# Reading an Interface One Mutation at a Time: A Minibinder against a DUF2383 Protein

The target has a single phenylalanine, and it lies inside the binding site. The target is a DUF2383 domain-containing protein from Acetobacteraceae, possibly one domain of it, and the binder is a 94-residue helical minibinder. The structures and the outcomes below are all a model's predictions; nothing here was observed in an experiment.

Target sequence: MRRSVTNSENDAYEKMVAGLRHAEEAAEELAMHRSDPMFMQIATNVGQMRERIIRVGHMAAVKRVGMG

Starting binder sequence: RLSRAEARREEARLIQAFLSIVQQLADATGSPGDPRRDRLERFVERVAKRRGRTTFADVVAEFRDVVDELGDANLRKIAEAFQRLSEAFDELRS

Modelled complex:
């Protein structure tokens, strides 16, 4: 199956990652507007949230395929 | 599809991470006593006090309402992005 094991689940994870990327970009934009390093820390924290969701989605996909 | 227990745990994690981000936004918005900062902090406190059931979608919708009241275009972009995140999470559960 060249698409993936669970298309709707993979699509949901991809949408979550995209949403977090948009939030991250908005925080980065704020940092540039305000010249305030706290807004870059916020963008970093949103990025960490995005990375966690990527890992969760990847682990779910690996589990379904049965490969580690 | 996630199990109901897995979905509840993941939703709790999303809410916690989101509240942490909103608290940081509040800290960056102004000094203690700034009405905009106070409003954001009240939102965080109210959601945190819902030890009972709430959904990520409801929390994000309430945040969007707060941001609309503040009239901050940059915070609105953040709220809109989290709205899309909440919609995607609801798809994952269904």
């Amino acid at each position: 199956m060249r698409r993936s094991v669970t298309n709707s689940e993979n699509d949901a994870y991809e949408k979550m990652v995209a949403g977090l990327r948009h939030a991250e970009e908005a925080a980065e934009e704020l940092a540039m507007h305000r010249s305030d390093p706290m807004f870059m820390q916020i963008a970093t924290n949103v990025g960490q949230m995005r990375e966690r969701i990527i890992r969760v989605g990847h682990m779910a996909a690996v589990k379904r395929v049965g490969m580690g | 599809r996630l199990s109901r227990a897995e979905a509840r745990r993941e939703e709790a994690r999303l809410i916690q991470a989101f509240l942490s981000i909103v608290q940081q936004l509040a800290d960056a918005t102004g000094s203690p006593g700034d009405p905009r900062r106070d409003r954001l902090e009240r939102f965080v406190e109210r959601v945190a006090k819902r030890r009972g059931r709430t959904t990520f979608a409801d929390v994000v919708a309430e945040f969007r309402d707060v941001v609309d009241e503040l009239g901050d275009a940059n915070l609105r972009k953040i709220a809109e992005a989290f709205q899309r995140l909440s919609e995607a999470f609801d798809e994952l559960r269904s």

That phenylalanine is F39. With its target neighbors M38 and I42 it forms a greasy patch, met in the starting design by L25 and A28 on the binder's helix 1. A second greasy stretch of the target, including M16, L20, A23 and M49, faces F82 and L85 on binder helix 4. Charged target residues are scattered around these patches: E9, K15, E29, R34 and R52. A binder therefore has to fill the greasy surface and also answer the charges. In each step below, mutations were made to the parent sequence, meaning the best design so far.

## 1. L25Y + L75V + A88L

On the binder, L25 lay against target F39 and I42, and A88 sat on K15 and M16. L75, also on helix 4, had no lasting contact with the target. The predicted outcome of L25Y + L75V + A88L was a large loss of binding to the target, so the parent sequence was kept. The model could not place the variant reliably, so there are no new contacts to read. Bulkier side chains at 25 and 88 may have crowded close-fitting spots, but the three mutations cannot be separated.

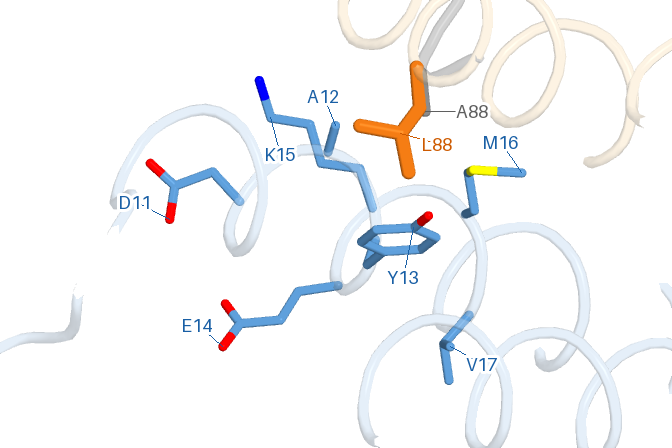
Close-up of A88L laid onto the parent's pose, with the old side chain gray, the new one orange, and target residues including A12, K15 and M16 blue. Dashes in these pictures mark polar contacts in a single prediction; only those that persist from model to model count as bonds in the text.

## 2. A28W + I78L

A28, near the end of helix 1, rested on target M38 and F39. I78 on helix 4 made only light contact with A26 and L30. In the event of A28W + I78L, affinity for the target would probably decrease, and by a large margin. The parent sequence stayed. Again the model gave no trustworthy placement. Tryptophan is far larger than alanine and may not have fitted against M38 and F39, though I78L changed at the same time.

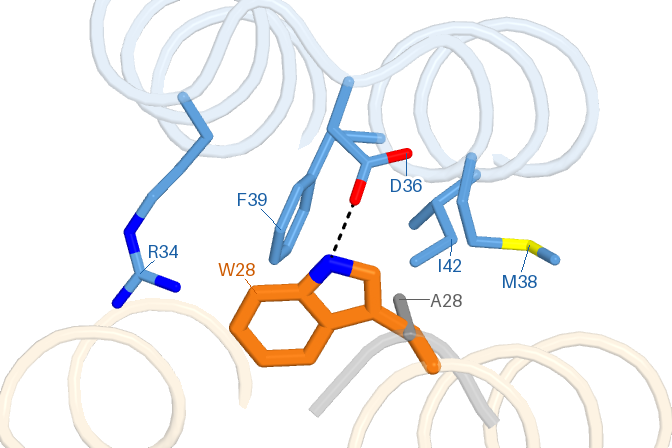
Close-up of A28W, with target residues R34, D36, M38, F39 and I42.

## 3. E91L

E91, late in helix 4, formed a salt bridge with target K15. Seemingly, the E91L variant's predicted affinity was lower than that of the parent sequence, which was retained. L91 only grazed A12 and K15, and the salt bridge between binder E10 and target R52 disappeared as well. The likely reason is charge: leucine cannot pair with a lysine.

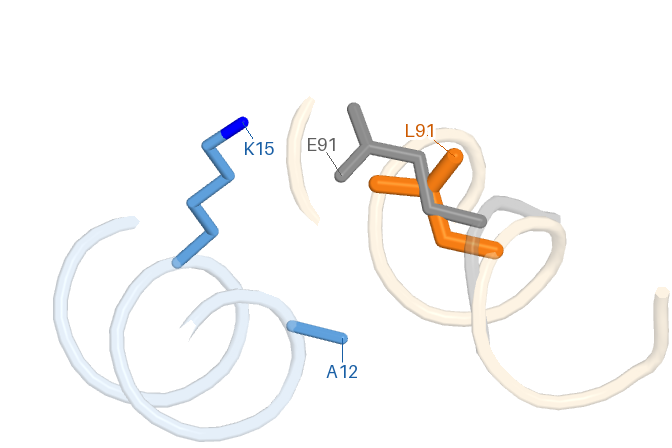
Close-up of E91L, with target residues A12 and K15.

## 4. K77E

K77 on helix 4 formed a salt bridge with target E29. Scored in the model: K77E. Verdict: a large predicted loss, and no change to the parent sequence. No dependable pose came back. The mutation put a negative charge where the partner was already negative, so repulsion is a reasonable inference.

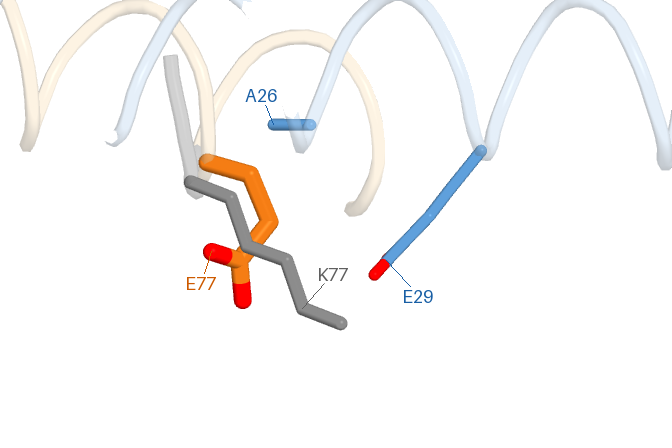
Close-up of K77E, with target residues A26 and E29.

## 5. D27E

D27, near the end of helix 1, had no lasting contact with the target. The predicted outcome of D27E was no real change in binding, and the parent sequence was carried on. E27 brushed M38, while binder L14 lost its contact with M16. The mutation kept the negative charge and added only a little length, which may be why so little changed.

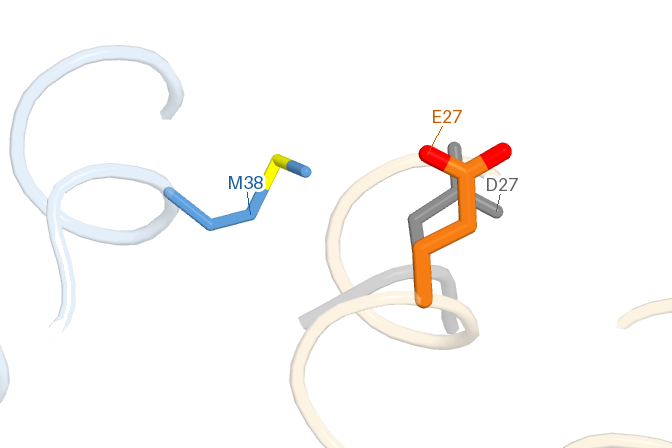
Close-up of D27E, with target residue M38.

## 6. Q24P + L70D + I78L

Q24, in helix 1, lay against target I42 and hydrogen-bonded to N45. L70 on helix 3 did not touch the target, and I78 touched A26 and L30 lightly. In the event of Q24P + L70D + I78L, affinity would probably decrease, so the parent sequence stood. The pose was not reliable. Proline tends to disrupt helices and cannot replace glutamine's side-chain hydrogen bond, but the share of each mutation is unknown.

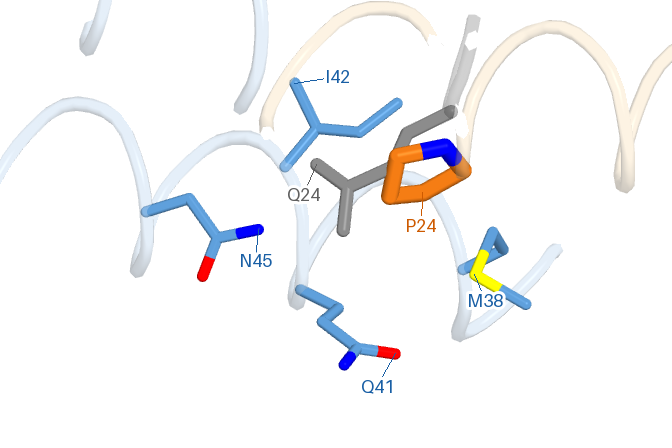
Close-up of Q24P, with target residues M38, Q41, I42 and N45.

## 7. A17Q + R84G + L85F

A17 on helix 1 touched target M49. L85 on helix 4 covered M16 and L20, and R84 beside it had no lasting target contact. Seemingly, the A17Q + R84G + L85F variant's predicted affinity was much higher than the parent's, and it became the new parent sequence. Q17 kept M49 and added a hydrogen bond to R52. F85 kept M16 and L20 and reached I53, while L14 lost M16. A larger greasy side chain at 85 and a polar one beside R52 both suit their surroundings, but no mutation here was tested alone.

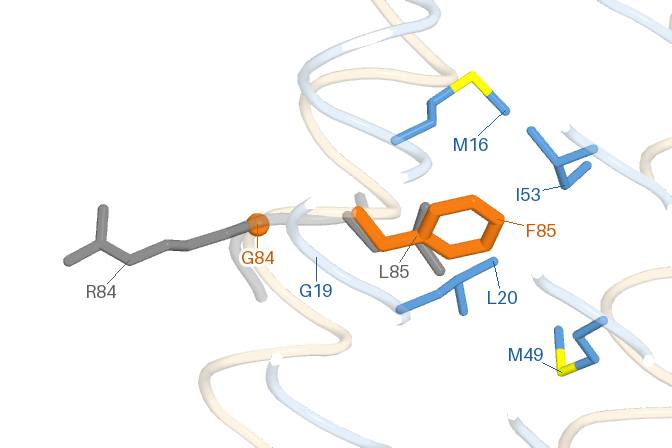
Close-up of L85F and R84G, with target residues M16, G19, L20, M49 and I53.

## 8. Q24L

In the new parent, Q24 still lay on I42 and hydrogen-bonded to N45. Scored in the model: Q24L. Verdict: a predicted loss, with the parent sequence unchanged. L24 sat against Q41 and I42, so greasy contact survived but the hydrogen bond did not. Leaving the polar N45 without that partner is the probable cost.

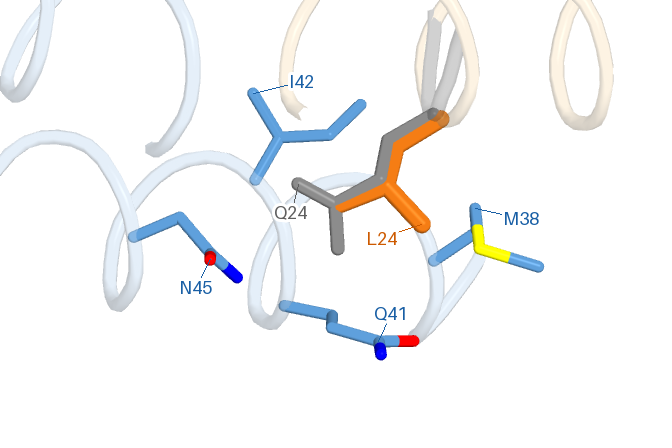
Close-up of Q24L, with target residues M38, Q41, I42 and N45.

## 9. K77H

K77 still held its salt bridge to target E29. The predicted outcome of K77H was a large loss of binding, and the parent sequence remained. H77 made no lasting contact, and the bridge from binder E91 to target K15 was lost too. Histidine is shorter than lysine and mostly uncharged at neutral pH, so it is a poor substitute opposite a glutamate.

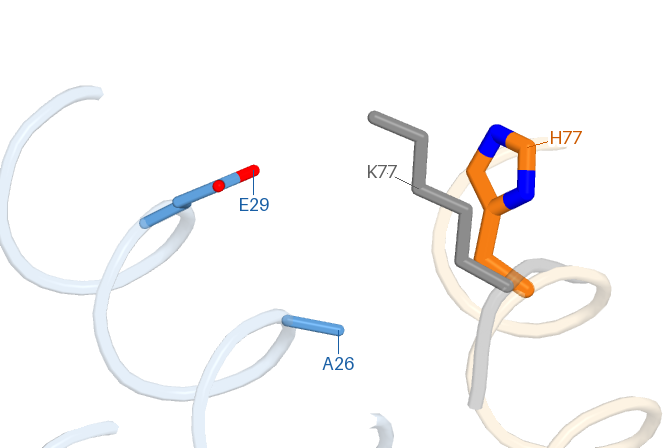
Close-up of K77H, with target residues A26 and E29.

## 10. K77N + F82W + L92V

K77 paired with target E29, F82 filled the space against L20, A23 and M49, and L92 near the end of helix 4 covered E9, A12 and Y13. In the event of K77N + F82W + L92V, affinity would probably decrease greatly; the parent sequence was kept. The model offered no reliable pose. Asparagine lacks lysine's charge, which fits the earlier losses at 77, but the other two mutations may have contributed.

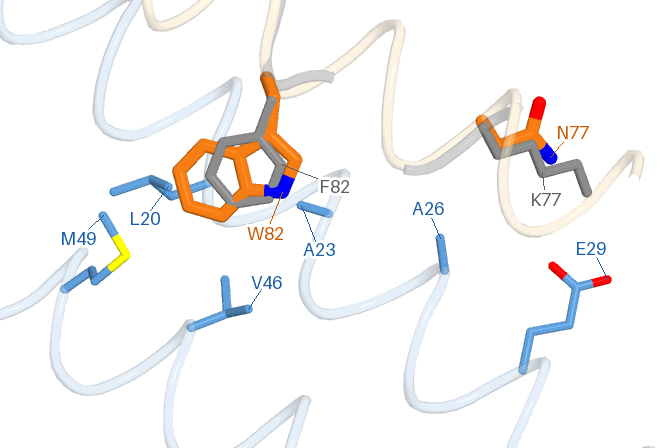
Close-up of F82W and K77N, with target residues including L20, A23, E29 and M49.

## 11. A88G

A88 on helix 4 sat against target K15 and M16. Seemingly, the A88G variant's predicted affinity was higher than the parent's, and it became the parent sequence. G88 itself touched A12, K15 and M16 only lightly. Its neighbors did more: F85 now reached G19, and E91 lay along K15. Removing even a methyl group may have let the helix settle closer.

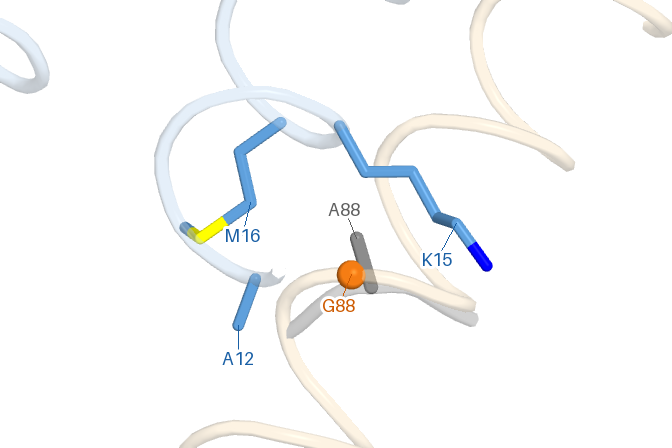
Close-up of A88G, with target residues A12, K15 and M16.

## 12. D72Y + N74D

D72, in the loop before helix 4, had no lasting contact in this parent, although in the starting design it had bridged to target R34. N74, at the beginning of helix 4, lay on L30. Scored in the model: D72Y + N74D. Verdict: a predicted gain, and a new parent sequence. D74 kept L30 and formed a salt bridge with R34, Y72 brushed R34, and I78 settled on A27. An acid facing an arginine is the simplest explanation, though the two mutations were not separated.

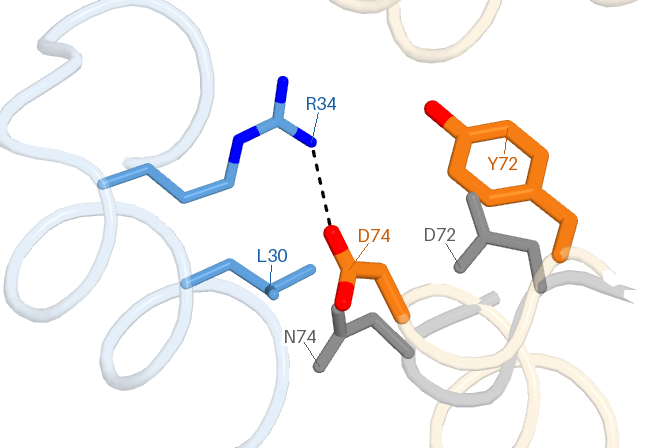
Close-up of N74D and D72Y, with target residues L30 and R34.

## 13. Q24L + D27R + A79I

Q24 again held I42 and N45, D27 touched M38 faintly, and A79 on helix 4 had no lasting contact. The predicted outcome of Q24L + D27R + A79I was a loss of binding, so the parent sequence held. L24 covered M38, Q41 and I42, R27 still only brushed M38, and I79 touched nothing steadily. I78 gained A26, but Q17 lost its hydrogen bond to R52. The missing bond to N45 matches the loss seen with Q24L alone; the effects of the other two remain open.

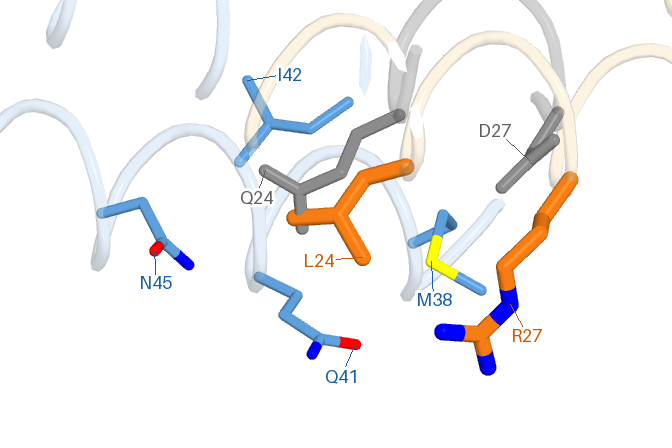
Close-up of Q24L and D27R, with target residues M38, Q41, I42 and N45.

## 14. Q17E

Q17 touched target M49 and hydrogen-bonded to R52. In the event of Q17E, affinity would probably stay put, and the parent sequence was not replaced. E17 kept M49 and formed a salt bridge with R52. One suitable polar partner for the arginine had apparently been exchanged for another.

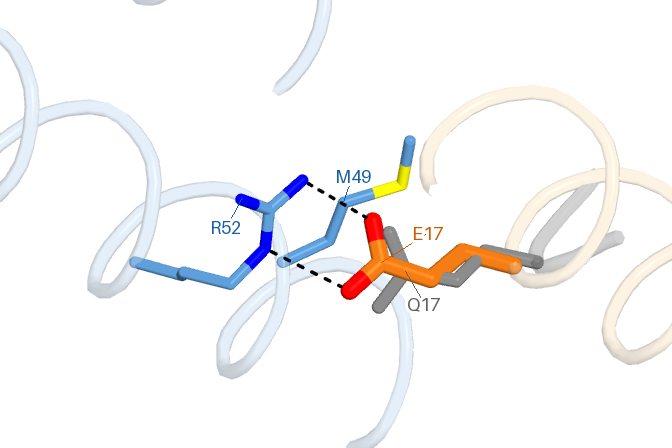
Close-up of Q17E, with target residues M49 and R52.

## 15. R1H + L25H

R1, in the loop at the binder's start, hydrogen-bonded to target E9 through its backbone. L25 lay on F39 and I42. Seemingly, the R1H + L25H variant's predicted affinity was much lower than the parent's, and the parent sequence was retained. No pose could be trusted. Histidine is more polar than leucine and suits a greasy patch less well, but this step alone does not show which mutation did the harm.

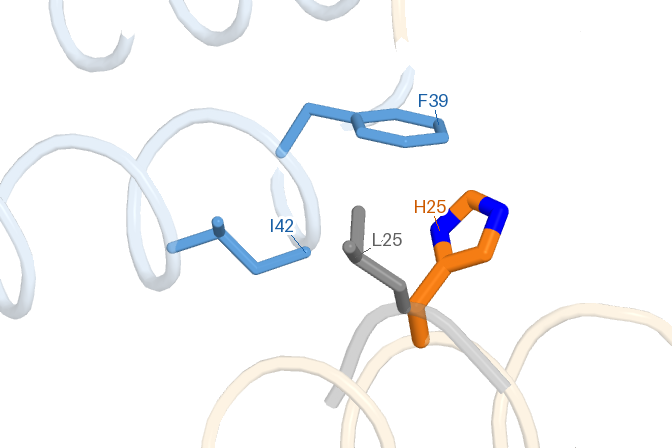
Close-up of L25H laid onto the parent's pose, with target residues F39 and I42.

## 16. R1H

Here the first of those two mutations was made alone, at the residue whose backbone bonded to target E9. Scored in the model: R1H. Verdict: neutral, by prediction, and the parent sequence continued. H1 kept the same backbone hydrogen bond, which does not depend on the side chain. This shifts suspicion for the previous step toward L25H.

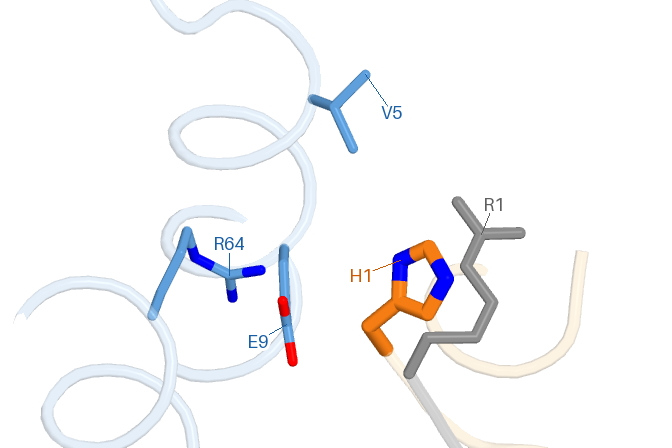
Close-up of R1H, with target residues V5, E9 and R64.

## 17. R13S + A28Q

R13 on helix 1 lay along target R52 despite the like charge, and A28 sat on M38 and F39. The predicted outcome of R13S + A28Q was a large loss of binding, leaving the parent sequence in place. S13 hydrogen-bonded to R52 and Q28 still met M38 and F39, while F85 lost M49. These contacts do not account for so large a fall, and the two mutations cannot be told apart.

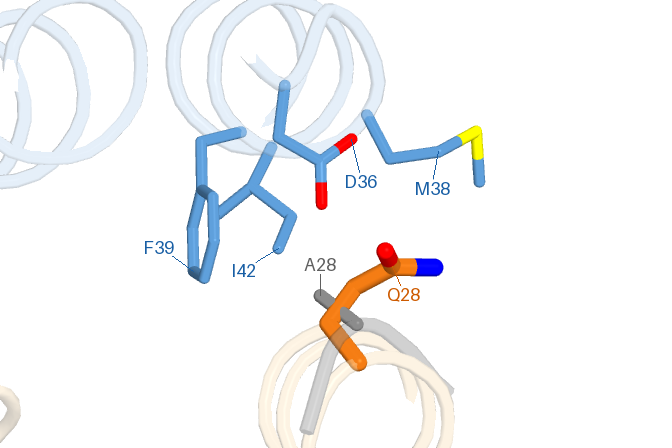
Close-up of A28Q, with target residues D36, M38, F39 and I42.

## The final design

The best design was the parent sequence from step 12, carrying A17Q, D72Y, N74D, R84G, L85F and A88G. Its predicted affinity was far higher than the starting design's.

Final binder sequence: RLSRAEARREEARLIQQFLSIVQQLADATGSPGDPRRDRLERFVERVAKRRGRTTFADVVAEFRDVVDELGYADLRKIAEAFQGFSEGFDELRS

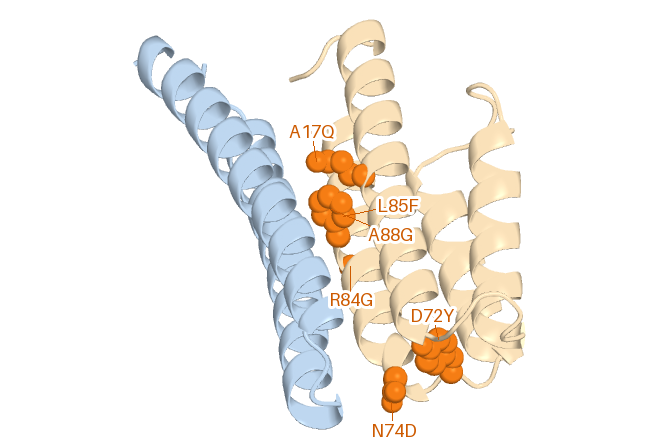
The whole final complex, with the target pale blue, the binder pale orange, and the side chains that differ from the start shown as orange spheres.

## What this target wants from a binder

The predictions favor greasy side chains over the target's greasy patches. Leucine at 25 faces F39 and I42, and both variants there fell, though each had company. Phenylalanine at 85 spans M16, L20 and I53, and arrived within a group that gained. Phenylalanine at 82 is best kept, with the caution that its only replacement was tested alongside others.

They also favor matched charges at the edges. Position 77 needs lysine for E29: glutamate and histidine each failed alone. Position 91 needs an acid for K15, and aspartate at 74 probably helps by meeting R34. At 17, glutamine and glutamate serve R52 about equally well. Position 24 needs glutamine's hydrogen bond to N45 as well as its contact with I42.

Small residues matter where the helices run close to the target. Glycine at 88 was favored over alanine, and alanine at 28 looks safest, though neither of its replacements was tested alone. The side chain at position 1 appears free to vary, at least to histidine.

What to avoid, on these predictions, is bulk at 88 and probably at 28, a greasy residue opposite N45 or K15, and any loss of positive charge opposite E29.